Engineer: The target is a Helicobacter methylated-DNA--protein-cysteine methyltransferase, a DNA repair enzyme. The site is a helix and its neighbouring loops, and the binder is a nanobody.

Target sequence: MHHYFMPTPAGFVIPYIHIIASETGIKSVLLAHQKHLEENPNDLTMACAEALGGYFAGQVFSFDLPLEDEGTPFQKQVWGTLRKIGFGETWSYQDTARAMGLPKHSRAVGGANNKNPILIITPCHRVIGSDGRLVGYGGGIEVKKWLLEHEKKILGLRR

Starting nanobody: QVQLQESGGGLVQAGGSLRLSCAASAAIFRLNSMGWYRQAPGKERAAAAAALIFRSGAAADSVKGRFTISRDNAKNTVYLQMNSLKPEDTAVYYCAALDLSGPFKAYWGQGTQVTVSS

This is the structural model for those sequences.
């Protein structure tokens, strides 16, 4: 396993993004309070950091990186569906369940959304409550709010 | 003020090769994060130029084995060697440098058109 830590943007409450990759894919992108492991980057951790840096810079809107997210078949189906939600778009949990062909499973979709191992690249922050309220996020509600506002701001500047 | 400038684009037959250059100011080159991106014609409004190959050499699956990045530190220049070109490689190609220390600012060239005829 290869590890790399990059700084988070100003306004994040947690100072690092911890990237984990195998030789063939990205396994994890999560927040970290400190660099608790020795770094040993590879081409994939560095490509991921560059792509995320581009996202924060408002210049990268989608990601073309190999992903090796591990989970149950249901979780992987949810995470794959989340990747269809575009930059600056939001879906409800019900929208996501409907897109999977499982319209009565929105609560279970919420659970899988919260277990997303690859933040931002699998855009779990783009799933919100049907009334527009923010509900749950593996990186914390404040990070989810920051990401949504970032995407809206960038789209406003590009219009 | 020009901080990044691509050159070397043009028309090429399928199967051919092309080499792009990107000259940078010394300040931009010192960021040590220059890579290549492309934006195909007629892509969606919200789509950004997709990352193609990073400073690290990591490349999108669509170009792996066909495209390579290199640099000349004395000239503050990076190169994209494109081999075995296909019509789907037709795009505007950009070099870019990223400040990854925060505030995450990106510096982009103006782009160079590459057209691959079948």
């Amino acid at each position: 396993m290869h590890h790399y830590f990059m700084p988070t943007p100003a306004g994040f409450v947690i100072p690092y993004i911890h990237i984990i990759a195998s030789e063939t894919g990205i396994k994890s992108v999560l927040l970290a309070h400190q660099k608790h492991l020795e770094e040993n980057p590879n081409d994939l951790t560095m490509a991921c950091a560059e792509a995320l840096g581009g996202y924060f810079a408002g210049q990268v809107f989608s990601f073309d990186l190999p992903l090796e997210d591990e989970g149950t078949p249901f979780q992987k189906q949810v995470w794959g569906t989340l990747r269809k939600i575009g930059f600056g778009e939001t879906w409800s949990y019900q929208d996501t369940a409907r897109a999977m062909g499982l319209p009565k499973h929105s609560r279970a979709v919420g659970g899988a959304n919260n277990k997303n191992p690859i933040l931002i690249i699998t855009p779990c922050h783009r799933v919100i409550g049907s009334d527009g309220r923010l509900v749950g996020y593996g990186g914390g509600i404040e990070v989810k709010k920051w990401l949504l506002e970032h995407e809206k701001k960038i789209l406003g500047l590009r219009r | 003020q020009v901080q990044l400038q691509e050159s070397g684009g043009g028309l090429v037959q399928a199967g051919g090769s092309l080499r792009l250059s990107c000259a940078a100011s010394a300040a931009i080159f010192r960021l040590n994060s220059m890579g290549w991106y492309r934006q195909a014609p007629g892509k969606e409004r919200a789509a950004a130029a997709a990352a193609l190959i990073f400073r690290s050499g990591a490349a999108a699956d669509s170009v792996k084995g066909r495209f390579t990045i290199s640099r000349d530190n004395a000239k503050n220049t990076v190169y994209l060697q494109m081999n075995s070109l296909k019509p789907e490689d037709t795009a505007v190609y950009y070099c870019a440098a990223l400040d990854l220390s925060g505030p995450f600012k990106a510096y982009w060239g103006q782009g160079t058109q590459v057209t691959v005829s079948s």

Analyst: All structures and binding effects here are computed predictions, not laboratory measurements. Numbering is sequential along each chain, without an antibody scheme. Each trial modifies the baseline, the best design so far.

Engineer: What do p.Ala50Pro and p.Ser56Gly in CDR2 do together with p.Phe104Tyr in CDR3?

Analyst: Binder Ala50 has no stable contact, Ser56 grazes the target helix, and Phe104 nestles among target Met6 to Pro9, Gly53, Phe56 and Ala57. The variant ranks lower. It has no reliable placement, so contacts cannot identify the cause.

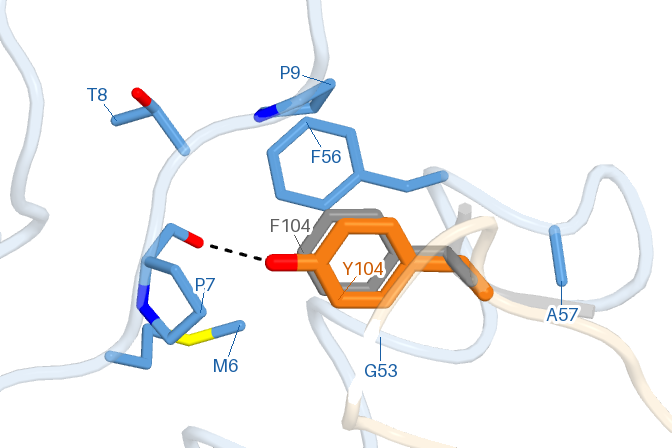
The p.Phe104Tyr mutation beside target Met6, Pro9 and Phe56, with the old side chain gray, the new orange and target residues blue. Dashes in these pictures mark polar contacts in a single prediction; some don't hold up in repeat predictions, and the text doesn't count them.

Engineer: What about p.Phe54Thr, p.Arg55Asn and p.Ser56Asn in CDR2?

Analyst: Binder Phe54 rests against target Ala47, Glu50 and Ala51, while Arg55 and Ser56 skim that helix. Predicted binding is weaker, and the pose is uncertain. Losing the aromatic surface may matter, but that mutation is not isolated.

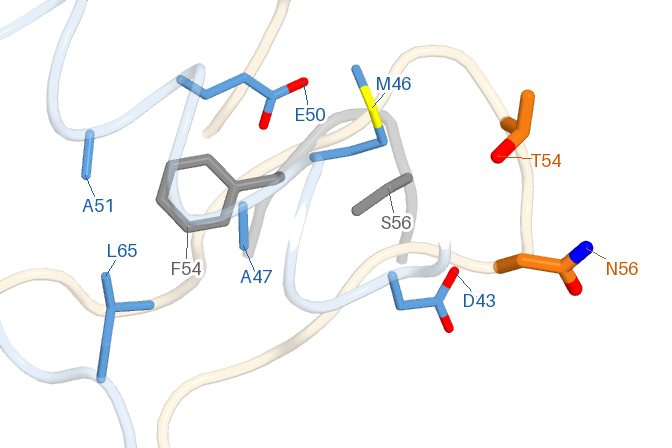
The p.Phe54Thr and p.Ser56Asn mutations, overlaid on the earlier pose, near target Asp43, Ala47 and Glu50.

Engineer: And p.Ser56Thr with p.Lys105Arg in CDR3?

Analyst: Binder Ser56 lightly meets target Asp43, Met46, Ala47 and Glu50, and Lys105 brushes target Ala57. The predicted effect is negative. Thr56 hydrogen-bonds to the backbone of target Asp43, and binder Arg55 gains a salt bridge to target Glu50, so the contacts leave the decline unexplained.

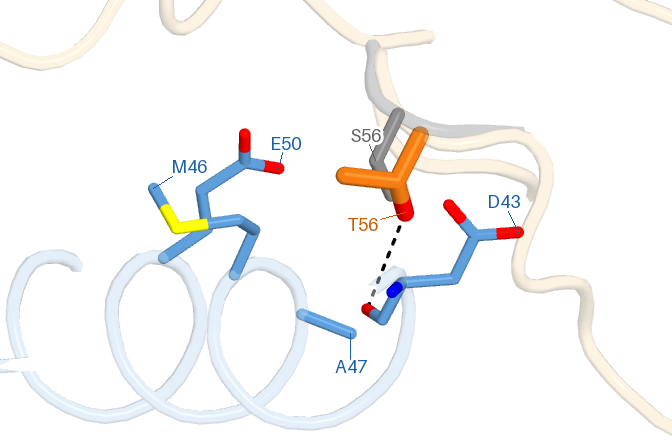
The p.Ser56Thr mutation beside target Asp43, Met46, Ala47 and Glu50.

Engineer: How does p.Ser56Gly fare with p.Ser101Arg in CDR3?

Analyst: Both serines make only glancing contact, Ser56 with the target helix and Ser101 with target Pro7. Predicted affinity rises, and both mutations enter the baseline. The pose shifts, and Gly56 forms a backbone-to-backbone hydrogen bond with target Asp64, while Arg101 stays peripheral. Binder Ser33, Ala48 and Ala50 gain packing against target Glu50, Leu157 and Phe61 respectively, and Phe54 leaves target Ala47 and Ala51. Glycine, having no side chain, may let the backbones approach, though this pair cannot assign credit.

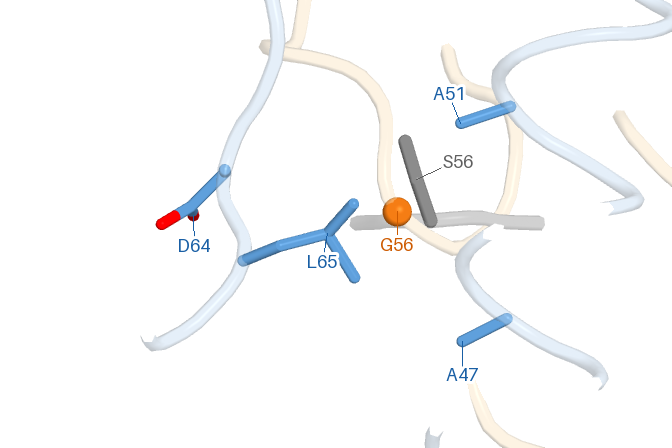
The p.Ser56Gly mutation near target Asp64 and Leu65, with the old binder overlaid on the new pose.

Engineer: What happens with p.Ala50Ser, p.Ala51Leu and p.Gly56Leu, all in CDR2?

Analyst: Binder Ala50 lies against target Phe61, while binder Ala51 and Gly56 pair with the backbones of target Gln59 and Asp64. The variant ranks far lower, with no dependable pose. The leucines may crowd the paired backbones.

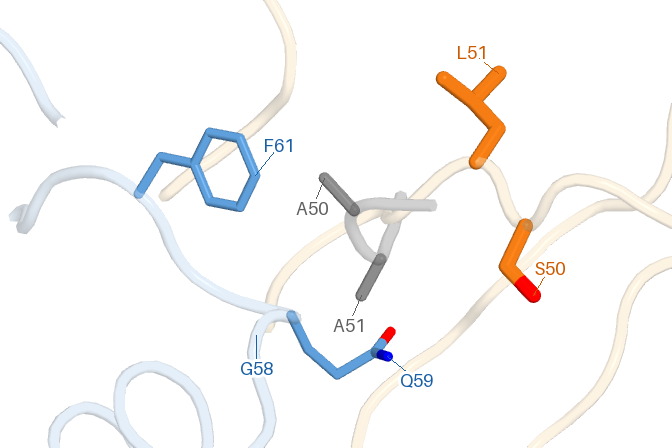
The p.Ala50Ser and p.Ala51Leu mutations, overlaid on the earlier pose, near target Gln59 and Phe61.

Engineer: What does p.Leu98Thr do in CDR3?

Analyst: Binder Leu98 contacts target Gly53 and Ala57. Predicted binding is stronger, so Thr98 is carried forward. It keeps the Ala57 contact and adds a hydrogen bond to target Gln59. The benefit could come from that bond, or from the fit of a side chain that branches close to the backbone.

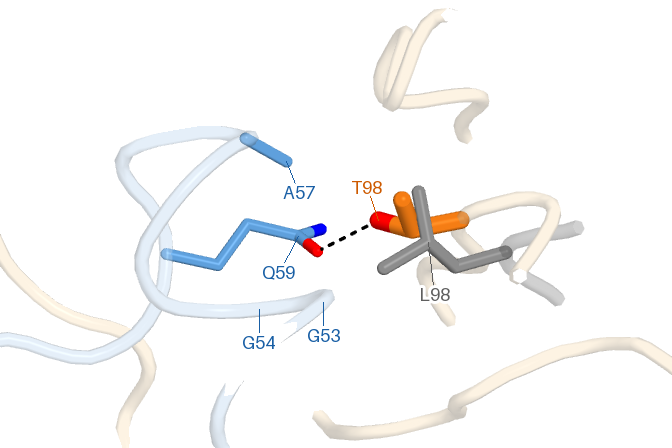
The p.Leu98Thr mutation beside target Gly53, Ala57 and Gln59.

Engineer: How about p.Arg55Gly with p.Phe104Tyr?

Analyst: Binder Arg55 now salt-bridges target Glu50, leans on target Ala47 and bonds to the backbone of target Asp43. Phe104 occupies the patch around target Pro9 and Phe56. Predicted affinity falls. Gly55 hardly reaches the helix, while Tyr104 gains a hydrogen bond to the backbone of target Pro7 but loses target Ala57. Losing the arginine's contacts is a possible cause, but the two effects are entangled.

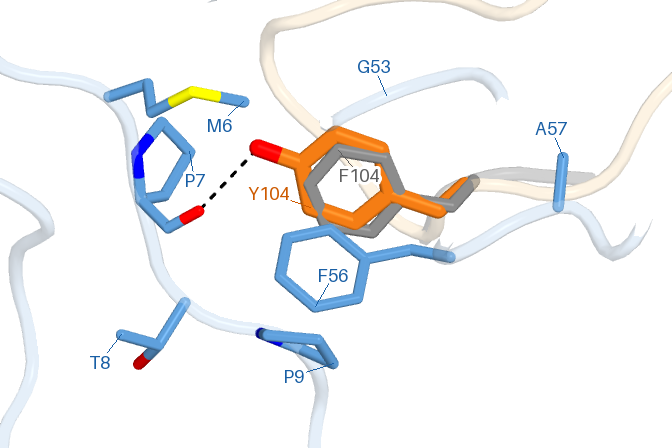
The p.Phe104Tyr mutation beside target Pro7, Phe56 and Ala57.

Engineer: And p.Phe54Leu with p.Phe104Trp?

Analyst: Binder Phe54 now covers target Gly54, Gln59 and Val60, and Phe104 sits in its largely nonpolar patch. The predicted effect is strongly negative, and no trustworthy pose emerges. Tryptophan may be too large for the patch, or leucine may replace a flat ring poorly.

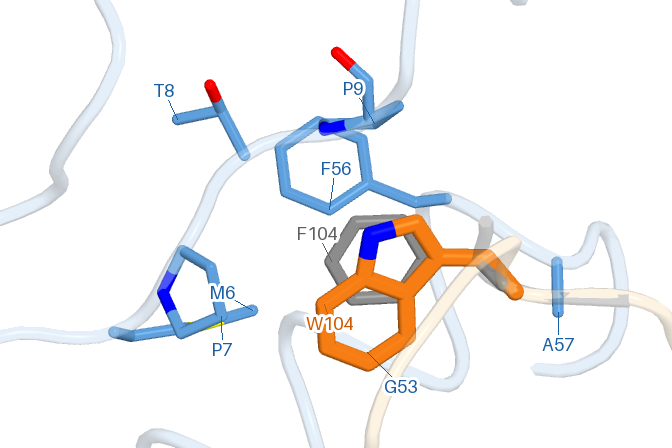
The p.Phe104Trp mutation beside target Met6, Pro9 and Phe56.

Engineer: What follows from p.Gly56Leu plus p.Leu100Ile in CDR3?

Analyst: Binder Gly56 bonds to the backbone of target Asp64, and Leu100 rests on target Glu50. Predicted binding is much weaker, with the placement unresolved. Both variants carrying Leu56 drop sharply, which suggests crowding there, although neither tests it alone.

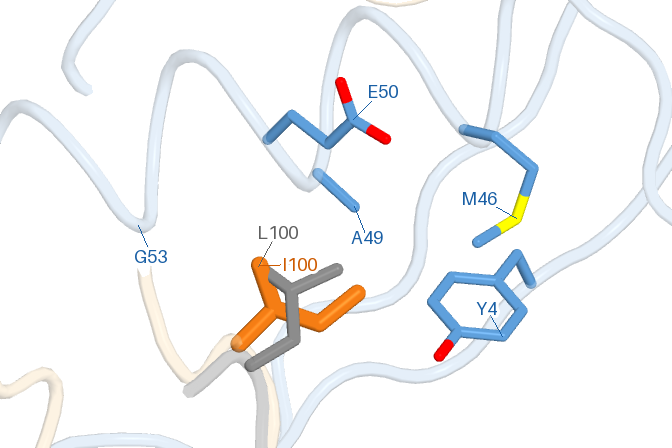
The p.Leu100Ile mutation beside target Met46, Ala49 and Glu50.

Engineer: What does p.Ala97Phe do by itself?

Analyst: Binder Ala97, in CDR3, has no lasting contact with the target. The variant ranks lower. Phe97 makes none either, so the interface offers no explanation. The ring might disturb the nanobody's own loop packing.

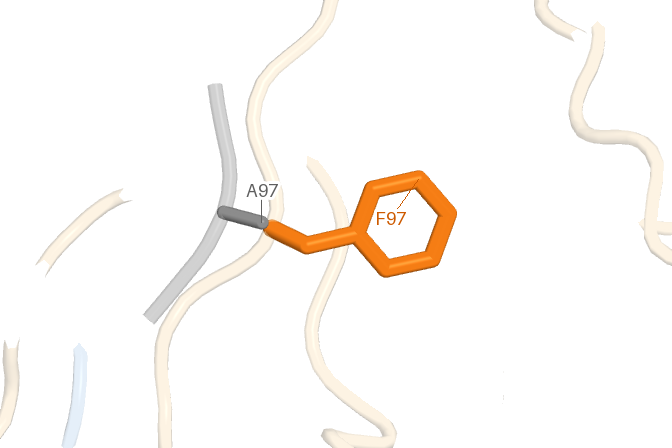
The p.Ala97Phe mutation, with no target residue close enough to draw.

Engineer: And p.Gly56Ser, which restores the starting residue?

Analyst: Binder Gly56 holds the backbone bond to target Asp64. Predicted affinity falls sharply. The pose shifts, and Ser56 bonds to target Glu50 instead. Binder Ala50 loses target Phe61, and binder Ala51 loses its backbone pairing with target Gln59. This single mutation shows that glycine matters in this baseline, probably because even a small side chain obstructs the approach or restricts the backbone's shape.

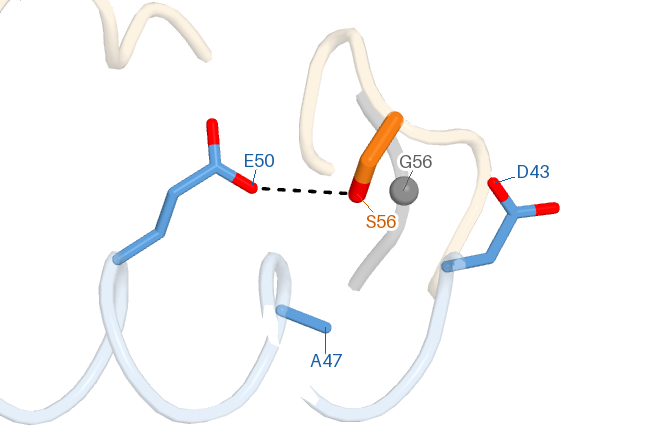
The p.Gly56Ser mutation near target Asp43, Ala47 and Glu50, with the old binder overlaid on the new pose.

Engineer: What about p.Asn32Ser in CDR1, with p.Thr98Ile and p.Phe104Tyr?

Analyst: Binder Asn32 grazes target Glu50, Thr98 contacts target Ala57 and Gln59, and Phe104 fills its usual patch. The predicted effect is positive, and all three join the baseline. Ser32 remains marginal. Ile98, branched like threonine, gives up the hydrogen bond and packs against target Gly53, Ala57 and Gln59. Tyr104 keeps most of the ring contacts and bonds to the backbone of target Pro7. Either could help, but tyrosine also appears in two lower-ranking variants, and no mutation earns the credit alone.

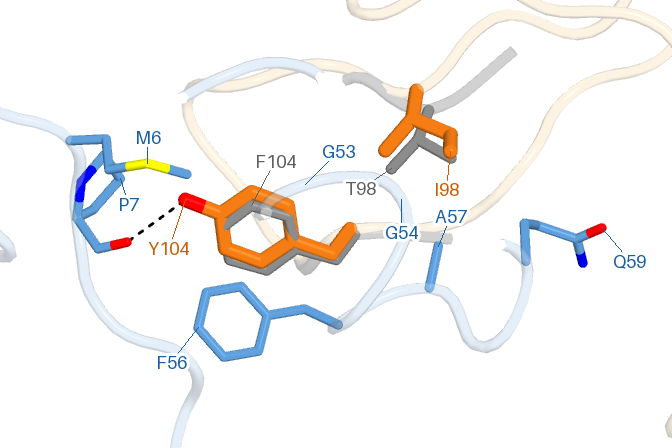
The p.Phe104Tyr and p.Thr98Ile mutations beside target Pro7, Gly53, Ala57 and Gln59.

Engineer: How do p.Ala51Phe, p.Ala58Tyr and p.Leu100Asp fare?

Analyst: In CDR2, binder Ala51 and Ala58 pair with the backbones of target Gln59 and Ser62. Binder Leu100 lies on target Ala49 and Glu50. The variant ranks far lower and cannot be placed reliably. The rings may disrupt the pairing, and aspartate may be repelled by target Glu50.

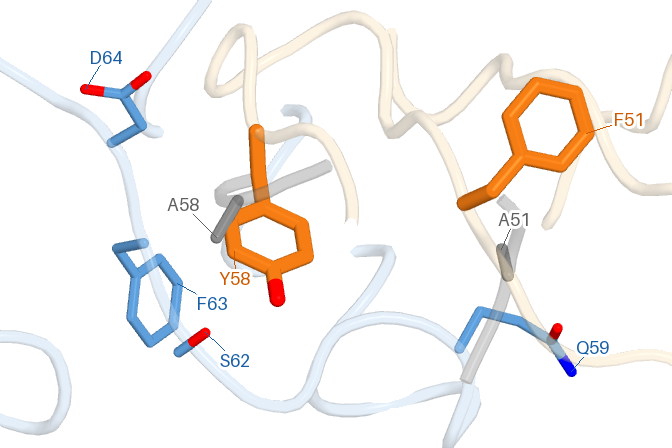
The p.Ala58Tyr and p.Ala51Phe mutations, overlaid on the earlier pose, near target Gln59 and Ser62.

Engineer: And p.Gly57Leu, p.Ala58Val and p.Tyr104Leu?

Analyst: Binder Gly57 skims target Ala51 and the loop around target Ser62, where Ala58 pairs. Tyr104 supplies ring packing and the bond to target Pro7. Predicted binding is far weaker, without a credible pose. Added bulk in CDR2 and loss of the ring are both plausible causes.

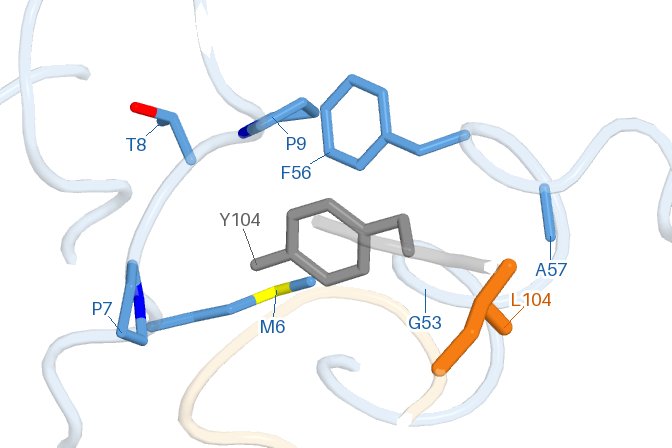
The p.Tyr104Leu mutation beside target Met6, Pro7 and Phe56.

Engineer: What comes of p.Ser32Asn, p.Gly57Leu and p.Ala106Asp?

Analyst: All three touch lightly: binder Ser32 at target Glu50, Gly57 along the target loop, and Ala106, in CDR3, at target Gln59. Predicted affinity falls steeply. The binder shifts, with Leu57 meeting target Asp43. Binder Ala50 loses target Phe61, and binder Ser33 and Ala51 lose their bonds to the backbones of target Glu50 and Gln59. These losses echo p.Gly56Ser, suggesting that position 57 also has little room.

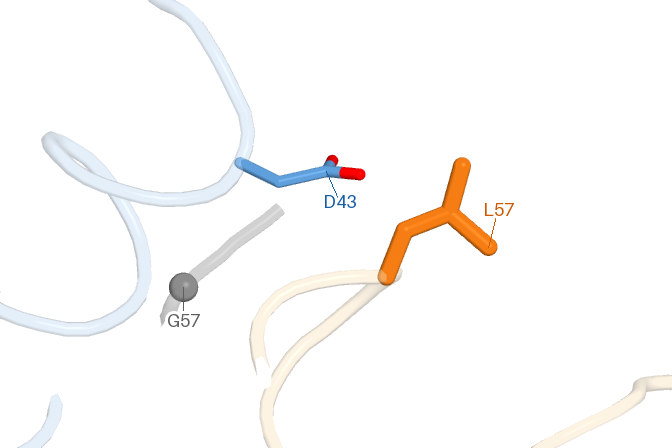
The p.Gly57Leu mutation near target Asp43, with the old binder overlaid on the new pose.

Engineer: What about p.Gly56Ser with p.Tyr104Arg?

Analyst: Binder Gly56 pairs with target Asp64, and Tyr104 lies among target Met6, Pro9 and Phe56. The predicted effect is heavily negative, and the pose is undetermined. Ser56 alone is costly in an earlier baseline, so it may suffice here. A charge in the nonpolar patch could add to the penalty.

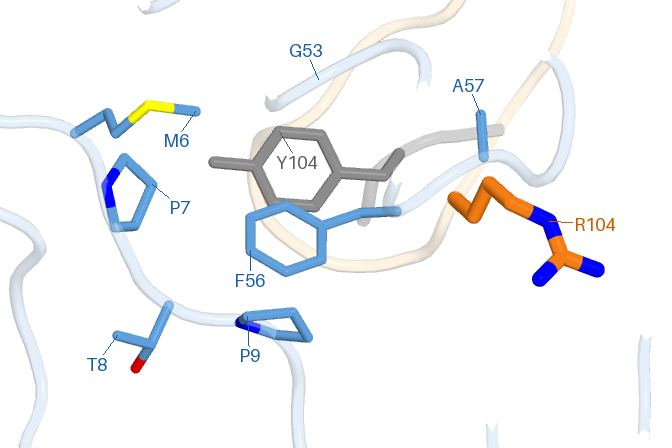
The p.Tyr104Arg mutation, overlaid on the earlier pose, near target Met6, Pro9 and Phe56.

Engineer: How do p.Arg55Gln, p.Gly57Ser and p.Ala106Trp compare with the baseline?

Analyst: Binder Arg55 salt-bridges target Glu50, while Gly57 and Ala106 brush the target loop. This combination ranks much lower, with no settled placement. It removes a charge and enlarges two small residues, and those effects cannot be separated.

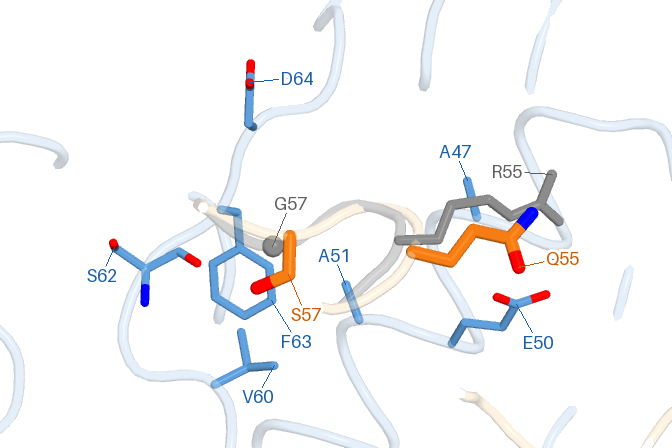
The p.Arg55Gln and p.Gly57Ser mutations, overlaid on the earlier pose, near target Glu50, Ser62 and Asp64.

Engineer: And p.Arg55Gly alone?

Analyst: Besides making its salt bridge, binder Arg55 lies against target Ala47 and Glu50. Predicted binding is essentially unchanged, and the baseline keeps arginine. Gly55 forms a backbone-to-backbone bond with target Ala51, which may compensate. The salt bridge looks dispensable here, which weakens the case for blaming its loss in the earlier pairing with p.Phe104Tyr.

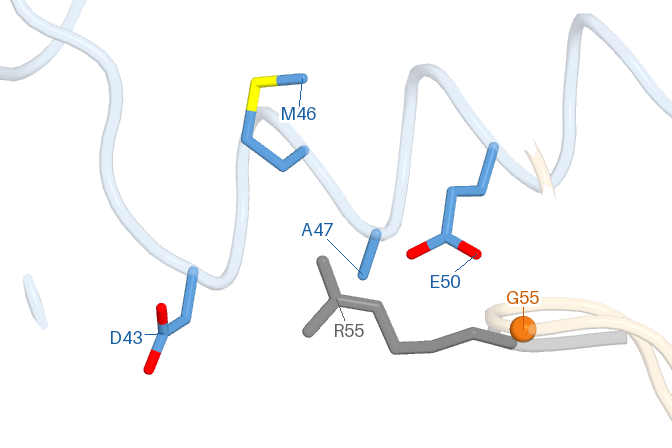
The p.Arg55Gly mutation beside target Asp43, Ala47 and Glu50.

Engineer: Which design is best overall?

Analyst: It carries p.Asn32Ser, p.Ser56Gly, p.Leu98Ile, p.Ser101Arg and p.Phe104Tyr. It ranks far higher than the start and has a confidently predicted interface.

Final sequence: QVQLQESGGGLVQAGGSLRLSCAASAAIFRLSSMGWYRQAPGKERAAAAAALIFRGGAAADSVKGRFTISRDNAKNTVYLQMNSLKPEDTAVYYCAAIDLRGPYKAYWGQGTQVTVSS

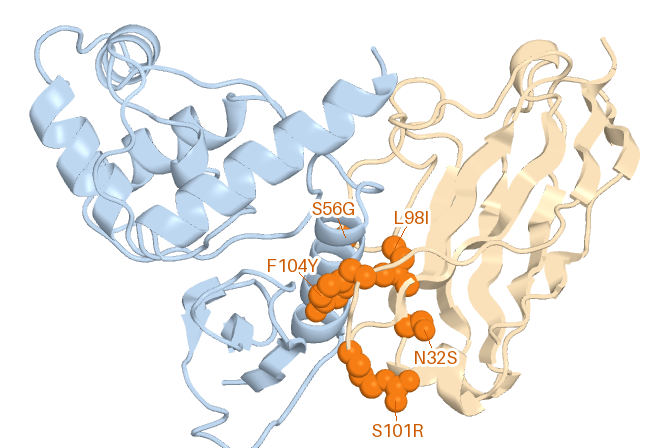
The whole final complex, with the target pale blue, the binder pale orange and side chains that differ from the start as orange spheres.

Engineer: So what does this target want from a binder?

Analyst: The predictions favor a compact CDR2 whose Ala51, Gly56 and Ala58 pair with the backbones of target Gln59, Asp64 and Ser62. Glycine at 56 has the clearest support. Alongside them, binder Ala50 covers target Phe61, and Phe54 covers target Gln59 and Val60.

In CDR3, they favor threonine or isoleucine at 98 against target Ala57 and Gln59, leucine at 100 on the helix, and phenylalanine or tyrosine at 104 between target Pro9 and Phe56. Binder Ser33, Arg55 and framework Arg71 engage target Glu50, though glycine can replace Arg55.

They disfavor serine at binder position 56 and phenylalanine at 97. Less certainly, since the evidence comes from combined mutations, they disfavor bulk at 51, 56, 57 and 58, an acid at 100, and leucine, arginine or tryptophan at 104.